# A nanobody against a polymerase beta nucleotidyltransferase domain

The target was a polymerase beta nucleotidyltransferase domain-containing protein from Fusobacteriaceae.

Target sequence: MKEIKDIILEELSEIEKEIVYIFGSYAKGEATRSSDVDIAVYSLKDYDSFDFFLKAQNISKRIKREVDLVQLKQSSTVFQKEVIENGKVIFERSAIEREKFELLVFKKYSRLNEERKKIIENYGVEL

Starting nanobody, numbered sequentially along its chain: QVQLQESGGGLVQAGGSLRLSCAASGNVSGIKAEGWYRQAPGKERELVAGILNNGDLSYADSVKGRFTISRDNAKNTVYLQMNSLKPEDTAVYYCAVFAGSGGSRYYIDDYWGQGTQVTVSS

Structure prediction before any mutation:
């Protein structure tokens, strides 16, 4: 049997992607055999949402679970932060570029809360 | 089960307009997405326009700016307004609905109308 990760990446092979996350209950290790699989794709390109919906259904048929498939670039900063903090990376083209993307999301999130990014970066570096 | 009733097709001159309707009935509470596909003779069926339950819209490049998909939630009806029609738009148009079946199913089922002919004369 192929792992769920392998099936997901196979079905996403046509997508030019930088990062793929699994998030939600499956990523937290709380999943049961019937738990949903939530997938976020970070791509520099915009893809058609209807095509993403159909790809999610193809994945769902193969893994026999409900699947949500989201384009992370088009999502809100709050949602991006949630995925980054609580998700698990199953694909990355470049670890350095992923780290840059994730830092940018935290910087944008801090701006929304009127907090300054340097405070966050200084604490993260010292830990 | 979802039942679909299509209407609005026909013969029209180039430059004209048509409005297709697709009324859904039966177990409509689980609808996640709706769309219009078309198939010309000798060609594969293609997505023309789609609408997700969150309101996101999709259009084929060949119809952008000419076709508009919309949904009336109260009537469970999806419309395709087709303006500036071209002979290349001649095809059988199919309404499609993607809905959760409930019960033991893990994924969305697709439901299709019988199709309505659109013929655009030059």
């Amino acid at each position: 049997m192929k792992e769920i990760k392998d099936i997901i990446l196979e079905e996403l092979s046509e997508i030019e992607k930088e990062i793929v996350y699994i998030f939600g209950s499956y990523a937290k290790g709380e999943a049961t055999r019937s738990s949903d699989v939530d997938i976020a794709v970070y791509s520099l390109k915009d893809y058609d949402s209807f095509d993403f919906f159909l790809k999610a259904q193809n994945i769902s048929k193969r893994i026999k679970r409900e699947v949500d498939l989201v384009q992370l670039k088009q999502s809100s900063t709050v949602f991006q932060k949630e995925v980054i903090e609580n998700g698990k990376v199953i694909f990355e083209r470049s670890a350095i570029e992923r780290e840059k993307f994730e830092l940018l999301v935290f910087k944008k999130y801090s701006r929304l809360n009127e907090e300054r990014k340097k405070i966050i970066e200084n604490y993260g570096v010292e830990l | 089960q979802v039942q679909l009733q299509e209407s609005g097709g026909g013969l029209v001159q180039a430059g004209g307009s048509l409005r297709l309707s697709c009324a859904a009935s039966g177990n409509v509470s689980g609808i996640k997405a709706e769309g219009w596909y078309r198939q010309a003779p000798g060609k594969e069926r293609e997505l023309v326009a789609g609408i997700l339950n969150n309101g996101d819209l999709s259009y084929a490049d060949s119809v952008k700016g000419r076709f508009t998909i919309s949904r009336d939630n109260a009537k469970n009806t999806v419309y395709l307004q087709m303006n500036s029609l071209k002979p290349e738009d001649t095809a059988v148009y199919y309404c499609a609905v993607f809905a959760g079946s409930g019960g033991s199913r893990y994924y969305i089922d697709d439901y299709w109308g019988q199709g309505t002919q659109v013929t655009v004369s030059s």

All structures and binding effects were predicted by computer, not measured.

## The loops facing the target's aromatic patch

The first mutant changed phenylalanine 98 to isoleucine and tyrosine 106 to glutamate in the binder's CDR3. Phe98 had packed against target Phe50, Phe53 and Leu54, and Tyr106 against target Lys64 and Arg65. Predicted binding was greatly diminished relative to the starting design, the initial reference. No reliable complex emerged, perhaps because isoleucine covered the aromatic patch less well than a ring.

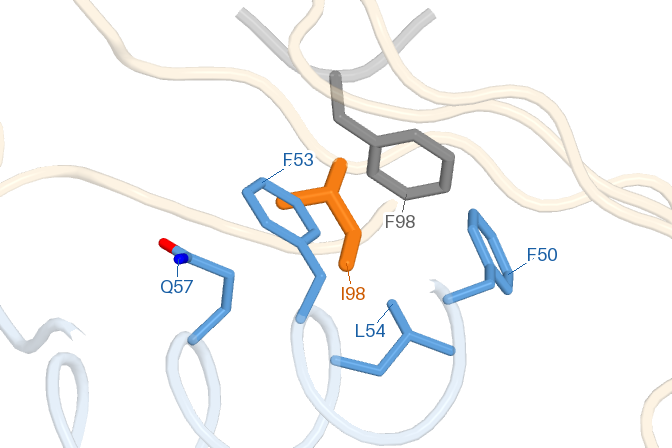
Phenylalanine 98 to isoleucine beside target Phe50, Phe53 and Leu54, with the old side chain gray, the new orange and target residues blue. These views use one predicted model apiece and draw its polar contacts as dashes; the text follows the consensus of the predictions, so the two can differ.

In CDR1, Lys32 lay against target Phe53; in CDR2, Leu52 touched target Ser49, Phe50 and Phe53, and Ser58 hydrogen-bonded to target Asp48. Once lysine 32 to serine, leucine 52 to phenylalanine and serine 58 to aspartate were introduced, the nanobody became a far weaker predicted binder. Its placement was uncertain, and Asp58 may have repelled target Asp48.

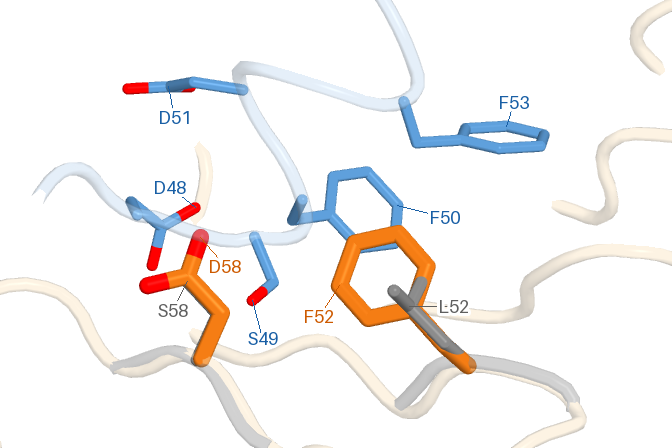
Leucine 52 to phenylalanine and serine 58 to aspartate, overlaid on the reference pose near target Asp48, Phe50 and Phe53.

Next came alanine 33 to phenylalanine, where CDR1 met target Phe50 and Phe53, with serine 58 to tyrosine, at the hydrogen bond to target Asp48. This pair was a heavy loss for predicted binding. The mutant had no dependable binding mode, possibly because large rings crowded sites occupied by small residues.

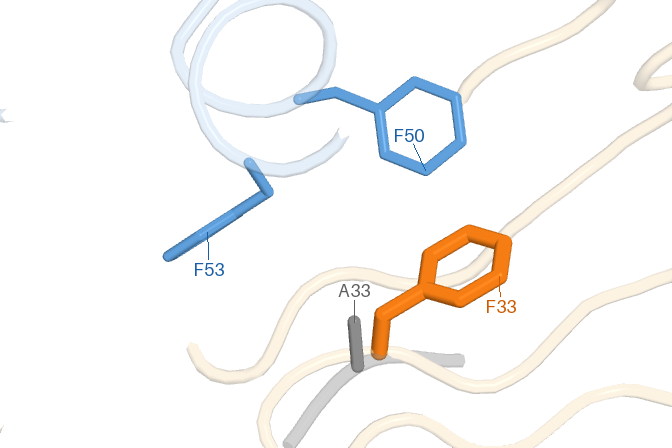
Alanine 33 to phenylalanine beside target Phe50 and Phe53.

Another mutant combined alanine 33 to proline and phenylalanine 98 to leucine, both on the target's aromatic patch, with tyrosine 106 to arginine, against target Lys64 and Arg65. Its computed binding was much weaker than the reference's. No credible complex formed; proline could have distorted CDR1, and arginine faced like charges.

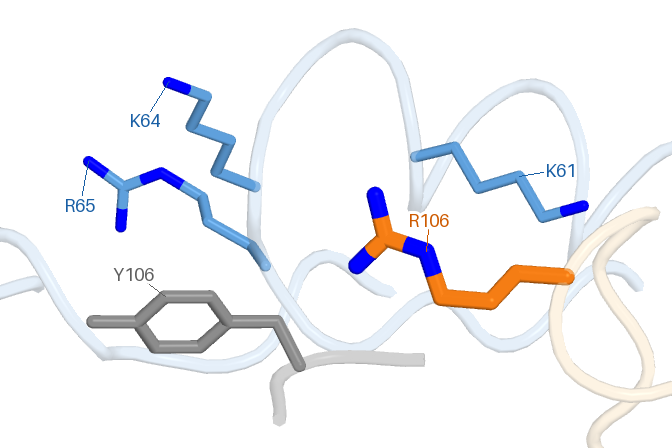
Tyrosine 106 to arginine, overlaid on the reference pose near target Lys61, Lys64 and Arg65.

## CDR2 and the CDR3 edge

Glutamate 34 to methionine and aspartate 56 to tyrosine replaced binder residues that only grazed target Phe50 and Ser49, respectively. In silico, affinity improved, and this mutant became the reference. Met34 remained peripheral, but Tyr56 packed against target Asp48 and Ser49, hydrogen-bonding to Asp48 and the Ser49 backbone. Binder Tyr107 also reached target Ser60. Tyr56 looked the likelier contributor, although both replacements removed negative charge near an acidic stretch of the target.

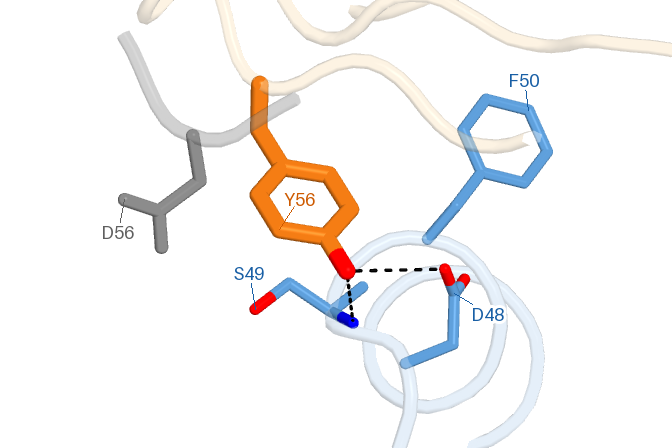
Aspartate 56 to tyrosine beside target Asp48, Ser49 and Phe50.

Binder Gly50 brushed target Phe50, Arg105 had no stable partner, and Tyr107 rested on target Ser60 and Lys61. With glycine 50 to alanine, arginine 105 to glycine and tyrosine 107 to glutamate, predicted binding was sharply diminished. Ala50 packed against target Phe50, while Gly105 grazed target Glu66 and Lys32 formed a salt bridge with it. However, Glu107 held no lasting contact, Ala33 lost target Phe50, and Tyr56 lost target Asp48. The added methyl may have displaced neighboring contacts.

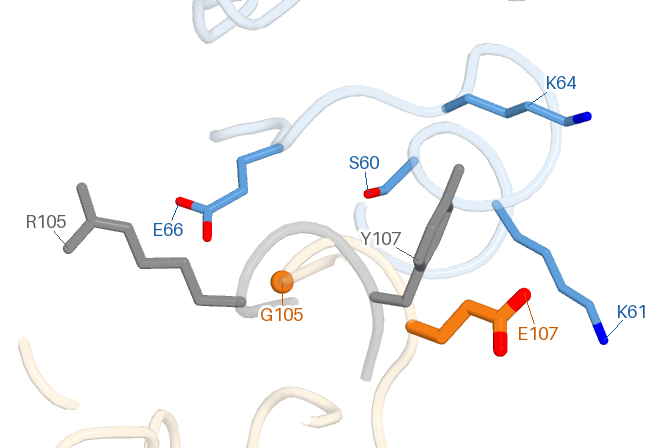
Tyrosine 107 to glutamate and arginine 105 to glycine near target Ser60, Lys61, Lys64 and Glu66.

Tyrosine 56 to isoleucine altered the partner of target Asp48 and Ser49, and tyrosine 107 to phenylalanine that of target Ser60 and Lys61. Once both were introduced, the nanobody was modelled as a much weaker binder. Phe107 kept its contacts and added target Lys64, but Ile56 only skimmed Ser49, and binder Tyr106 left target Ser34. Losing the hydrogen bonds at position 56 was the likeliest cause.

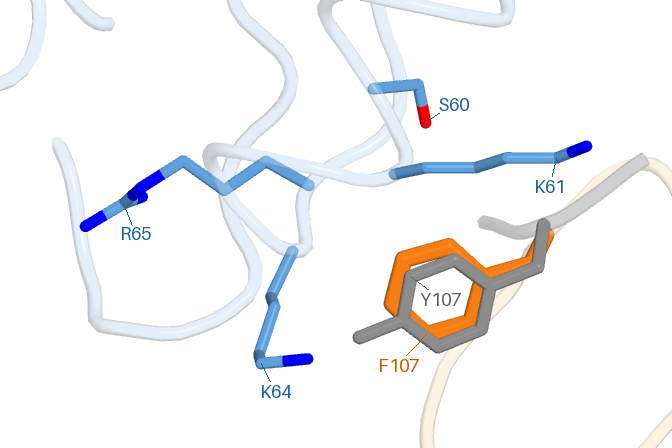
Tyrosine 107 to phenylalanine beside target Ser60, Lys61, Lys64 and Arg65.

Leucine 52 to proline and phenylalanine 98 to tyrosine, both on the aromatic patch, came with tyrosine 106 to lysine and tyrosine 107 to isoleucine. Tyr106 now touched target Ser34 and Arg65 and hydrogen-bonded through its backbone to target Ser60; Tyr107 touched target Ser60 and Lys61. The set was a large loss for predicted binding. No trustworthy pose remained, and proline may have disrupted CDR2, though no replacement was isolated.

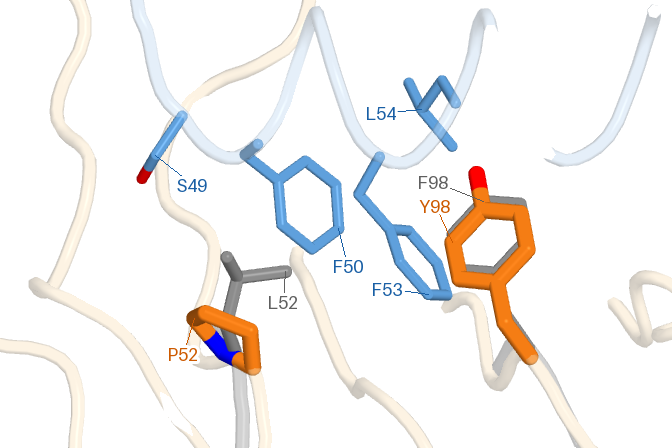
Phenylalanine 98 to tyrosine and leucine 52 to proline near target Ser49, Phe50, Phe53 and Leu54.

Tyrosine 56 to histidine, phenylalanine 98 to leucine and arginine 105 to methionine changed, respectively, the partner of target Asp48 and Ser49, a ring on the aromatic patch, and a residue without steady contacts. Computed binding was far weaker than the reference's. The complex was poorly defined, plausibly because shorter side chains loosened both contact sites.

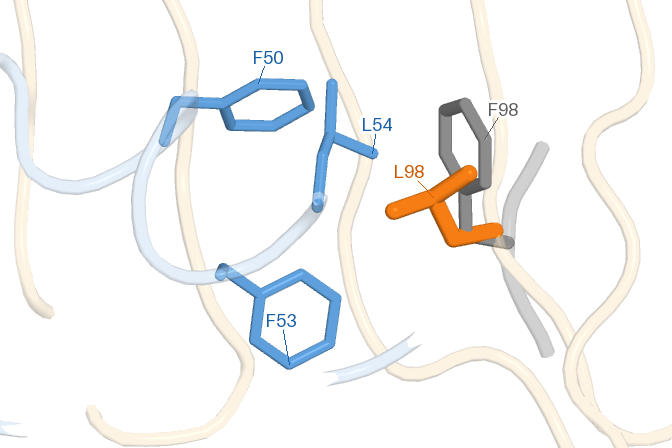
Phenylalanine 98 to leucine beside target Phe50, Phe53 and Leu54.

## CDR3 and the surrounding contacts

The next mutant carried phenylalanine 98 to tyrosine, tyrosine 106 to proline and isoleucine 108 to threonine. Phe98 had touched target Phe50, Phe53 and Leu54; Tyr106, target Ser34, Ser60 and Arg65; and Ile108, target Phe53 and Gln57. Predicted affinity improved, making this the reference. Tyr98 retained target Phe53 and Leu54, Thr108 retained target Gln57, and Pro106 made a backbone-to-backbone hydrogen bond with target Glu66. Binder Lys32 gained a salt bridge to Glu66, and Tyr107 reached target Arg65. Proline may have shaped CDR3 to suit this loop. Tyr98 was evidently tolerated, so it had probably not caused the earlier loss alone.

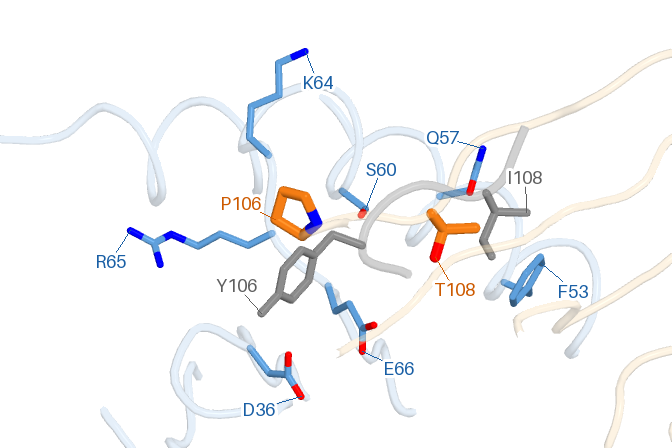
Tyrosine 106 to proline and isoleucine 108 to threonine near target Phe53, Gln57, Arg65 and Glu66.

Lysine 32 to asparagine, leucine 52 to phenylalanine, tyrosine 56 to alanine and glycine 102 to glutamine followed. Lys32 had engaged target Phe53 and Glu66, Leu52 the aromatic patch, and Tyr56 target Asp48 and Ser49; Gly102 had no regular partner. Modelled binding was greatly diminished. No convincing pose was found, probably in part because the salt bridge and the tyrosine's hydrogen bonds were no longer possible.

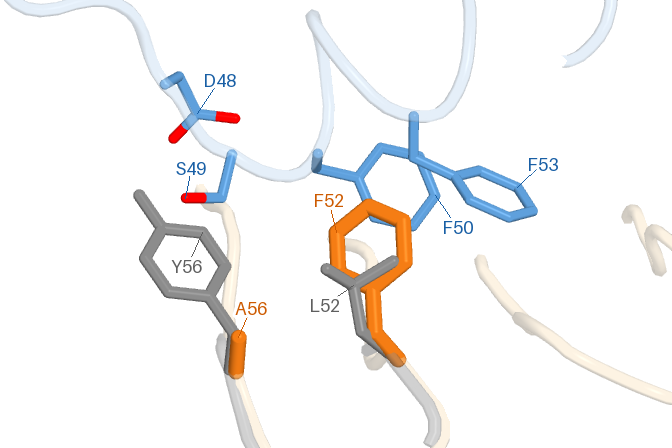
Leucine 52 to phenylalanine and tyrosine 56 to alanine, overlaid on the reference pose near target Asp48, Ser49, Phe50 and Phe53.

Binder Ala33 sat against target Phe50 and Phe53, while Ser58 bonded to target Asp48 and now also touched Phe50. Once alanine 33 to leucine and serine 58 to tyrosine were introduced, the nanobody became a far weaker predicted binder. It could not be placed reliably, again suggesting crowding at one or both sites.

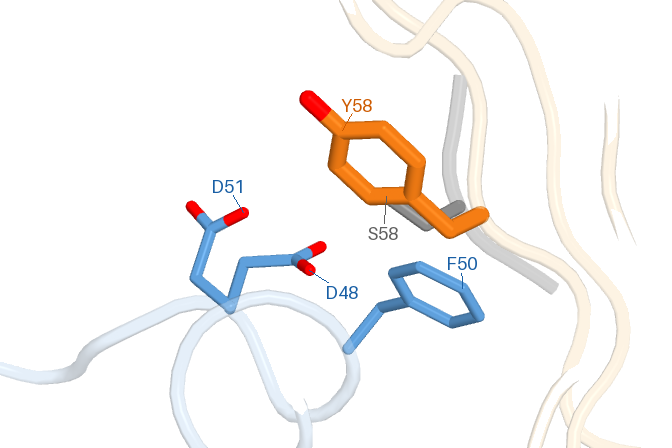
Serine 58 to tyrosine, overlaid on the reference pose near target Asp48, Phe50 and Asp51.

Another mutant joined isoleucine 51 to valine, glycine 102 to leucine, tyrosine 107 to arginine and aspartate 109 to glutamine. Tyr107 had spanned target Ser60, Lys61, Lys64 and Arg65; Ile51 and Asp109 had grazed target Phe50 and Lys61, respectively, and Gly102 had no steady contact. The combination was a gain for predicted binding and became the reference. Val51 stayed marginal, and Leu102 and Gln109 held no contacts. Arg107 packed along target Lys64, Arg65 and Glu66. Pro106 lost its bond to Glu66, but Thr108 now bonded to that glutamate through backbone and side chain. This rearrangement may have explained the gain.

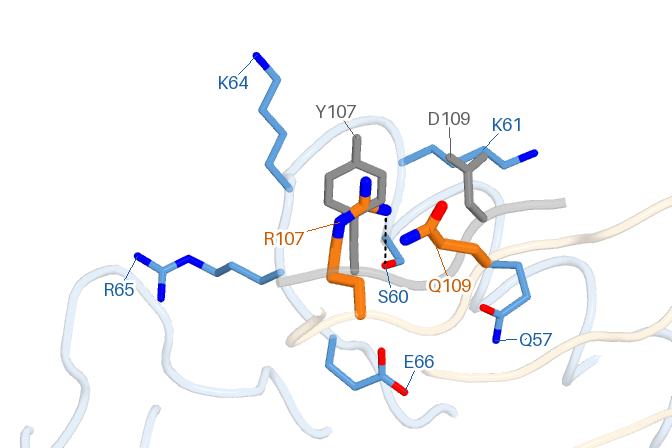
Tyrosine 107 to arginine and aspartate 109 to glutamine near target Lys61, Lys64, Arg65 and Glu66.

## Positions around target Phe50 and Phe53

Leucine 52 to aspartate and tyrosine 98 to aspartate replaced residues that together covered target Ser49, Phe50, Phe53 and Leu54. This mutant's computed binding was much weaker than the reference's. No reliable complex was obtained, presumably because burying charges against a nonpolar surface is costly.

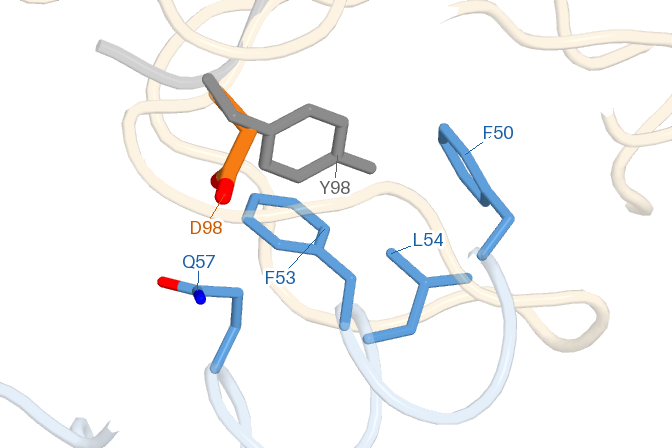
Tyrosine 98 to aspartate, overlaid on the reference pose near target Phe50, Phe53 and Leu54.

Valine 51 to isoleucine, leucine 57 to isoleucine and arginine 105 to leucine involved little direct contact, with only Val51 brushing target Phe50. In silico, affinity declined relative to the reference. The new residues were equally peripheral, though Arg107 lost target Arg65. The contacts offered no clear explanation.

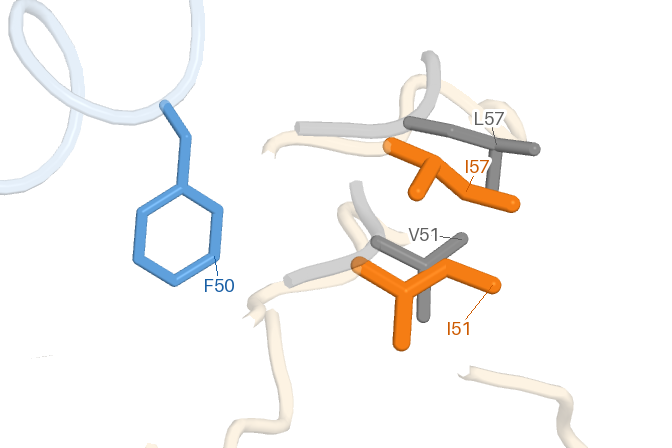
Valine 51 to isoleucine and leucine 57 to isoleucine near target Phe50.

Binder Gly50 skimmed target Phe50, and Leu52 packed against target Ser49, Phe50 and Phe53. With glycine 50 to asparagine and leucine 52 to isoleucine, predicted binding was severely diminished. The pose was uncertain; position 50 may have lacked room for a side chain, or isoleucine's branching may have fitted poorly.

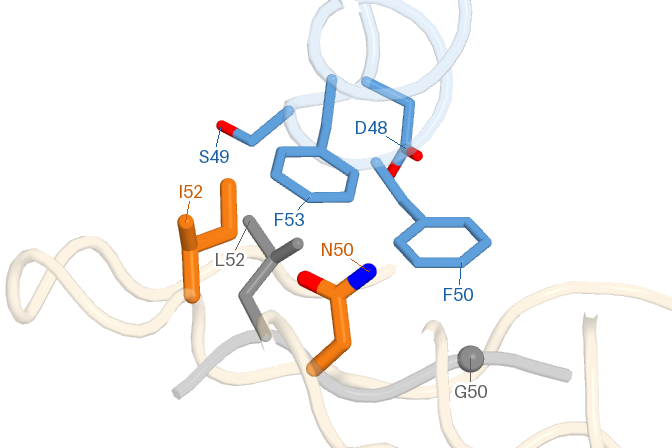
Leucine 52 to isoleucine and glycine 50 to asparagine near target Asp48, Ser49, Phe50 and Phe53.

## The interface as a whole

The best design carried Met34, Val51, Tyr56, Tyr98, Leu102, Pro106, Arg107, Thr108 and Gln109. It had a confidently modelled interface and far better predicted binding than the start.

Its sequence: QVQLQESGGGLVQAGGSLRLSCAASGNVSGIKAMGWYRQAPGKERELVAGVLNNGYLSYADSVKGRFTISRDNAKNTVYLQMNSLKPEDTAVYYCAVYAGSLGSRPRTQDYWGQGTQVTVSS

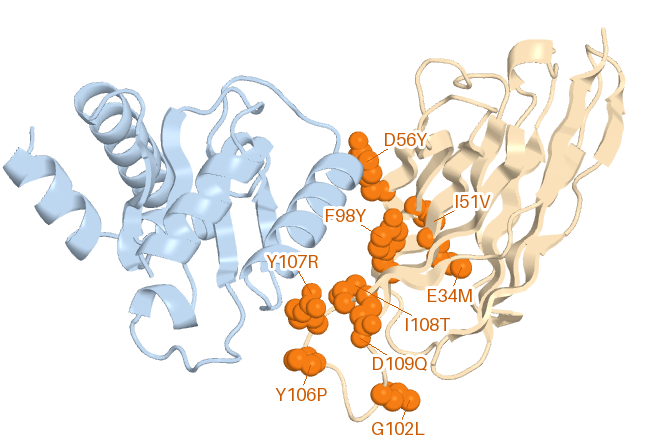
The final complex, with the target pale blue, the binder pale orange and side chains differing from the start as orange spheres.

The predictions favored covering target Phe50, Phe53 and Leu54 with binder Ala33, framework Leu47, Leu52 and an aromatic ring at 98, while keeping Gly50 small. Target Asp48 was best served by hydrogen bonds from binder Tyr56 and Ser58. On the other flank, the favored binder had Pro106 and a long Arg107 along target Lys64 to Glu66, Lys32 and Thr108 bonding to target Glu66, and Asp110 forming a salt bridge with target Lys61.

Because replacements always came in groups, individual preferences remained inferences. The predictions argued against bulk at binder positions 33, 50 and 58, replacing Leu52 or Tyr56, losing the ring at 98, and placing acidic side chains against the aromatic patch or beside target Asp48.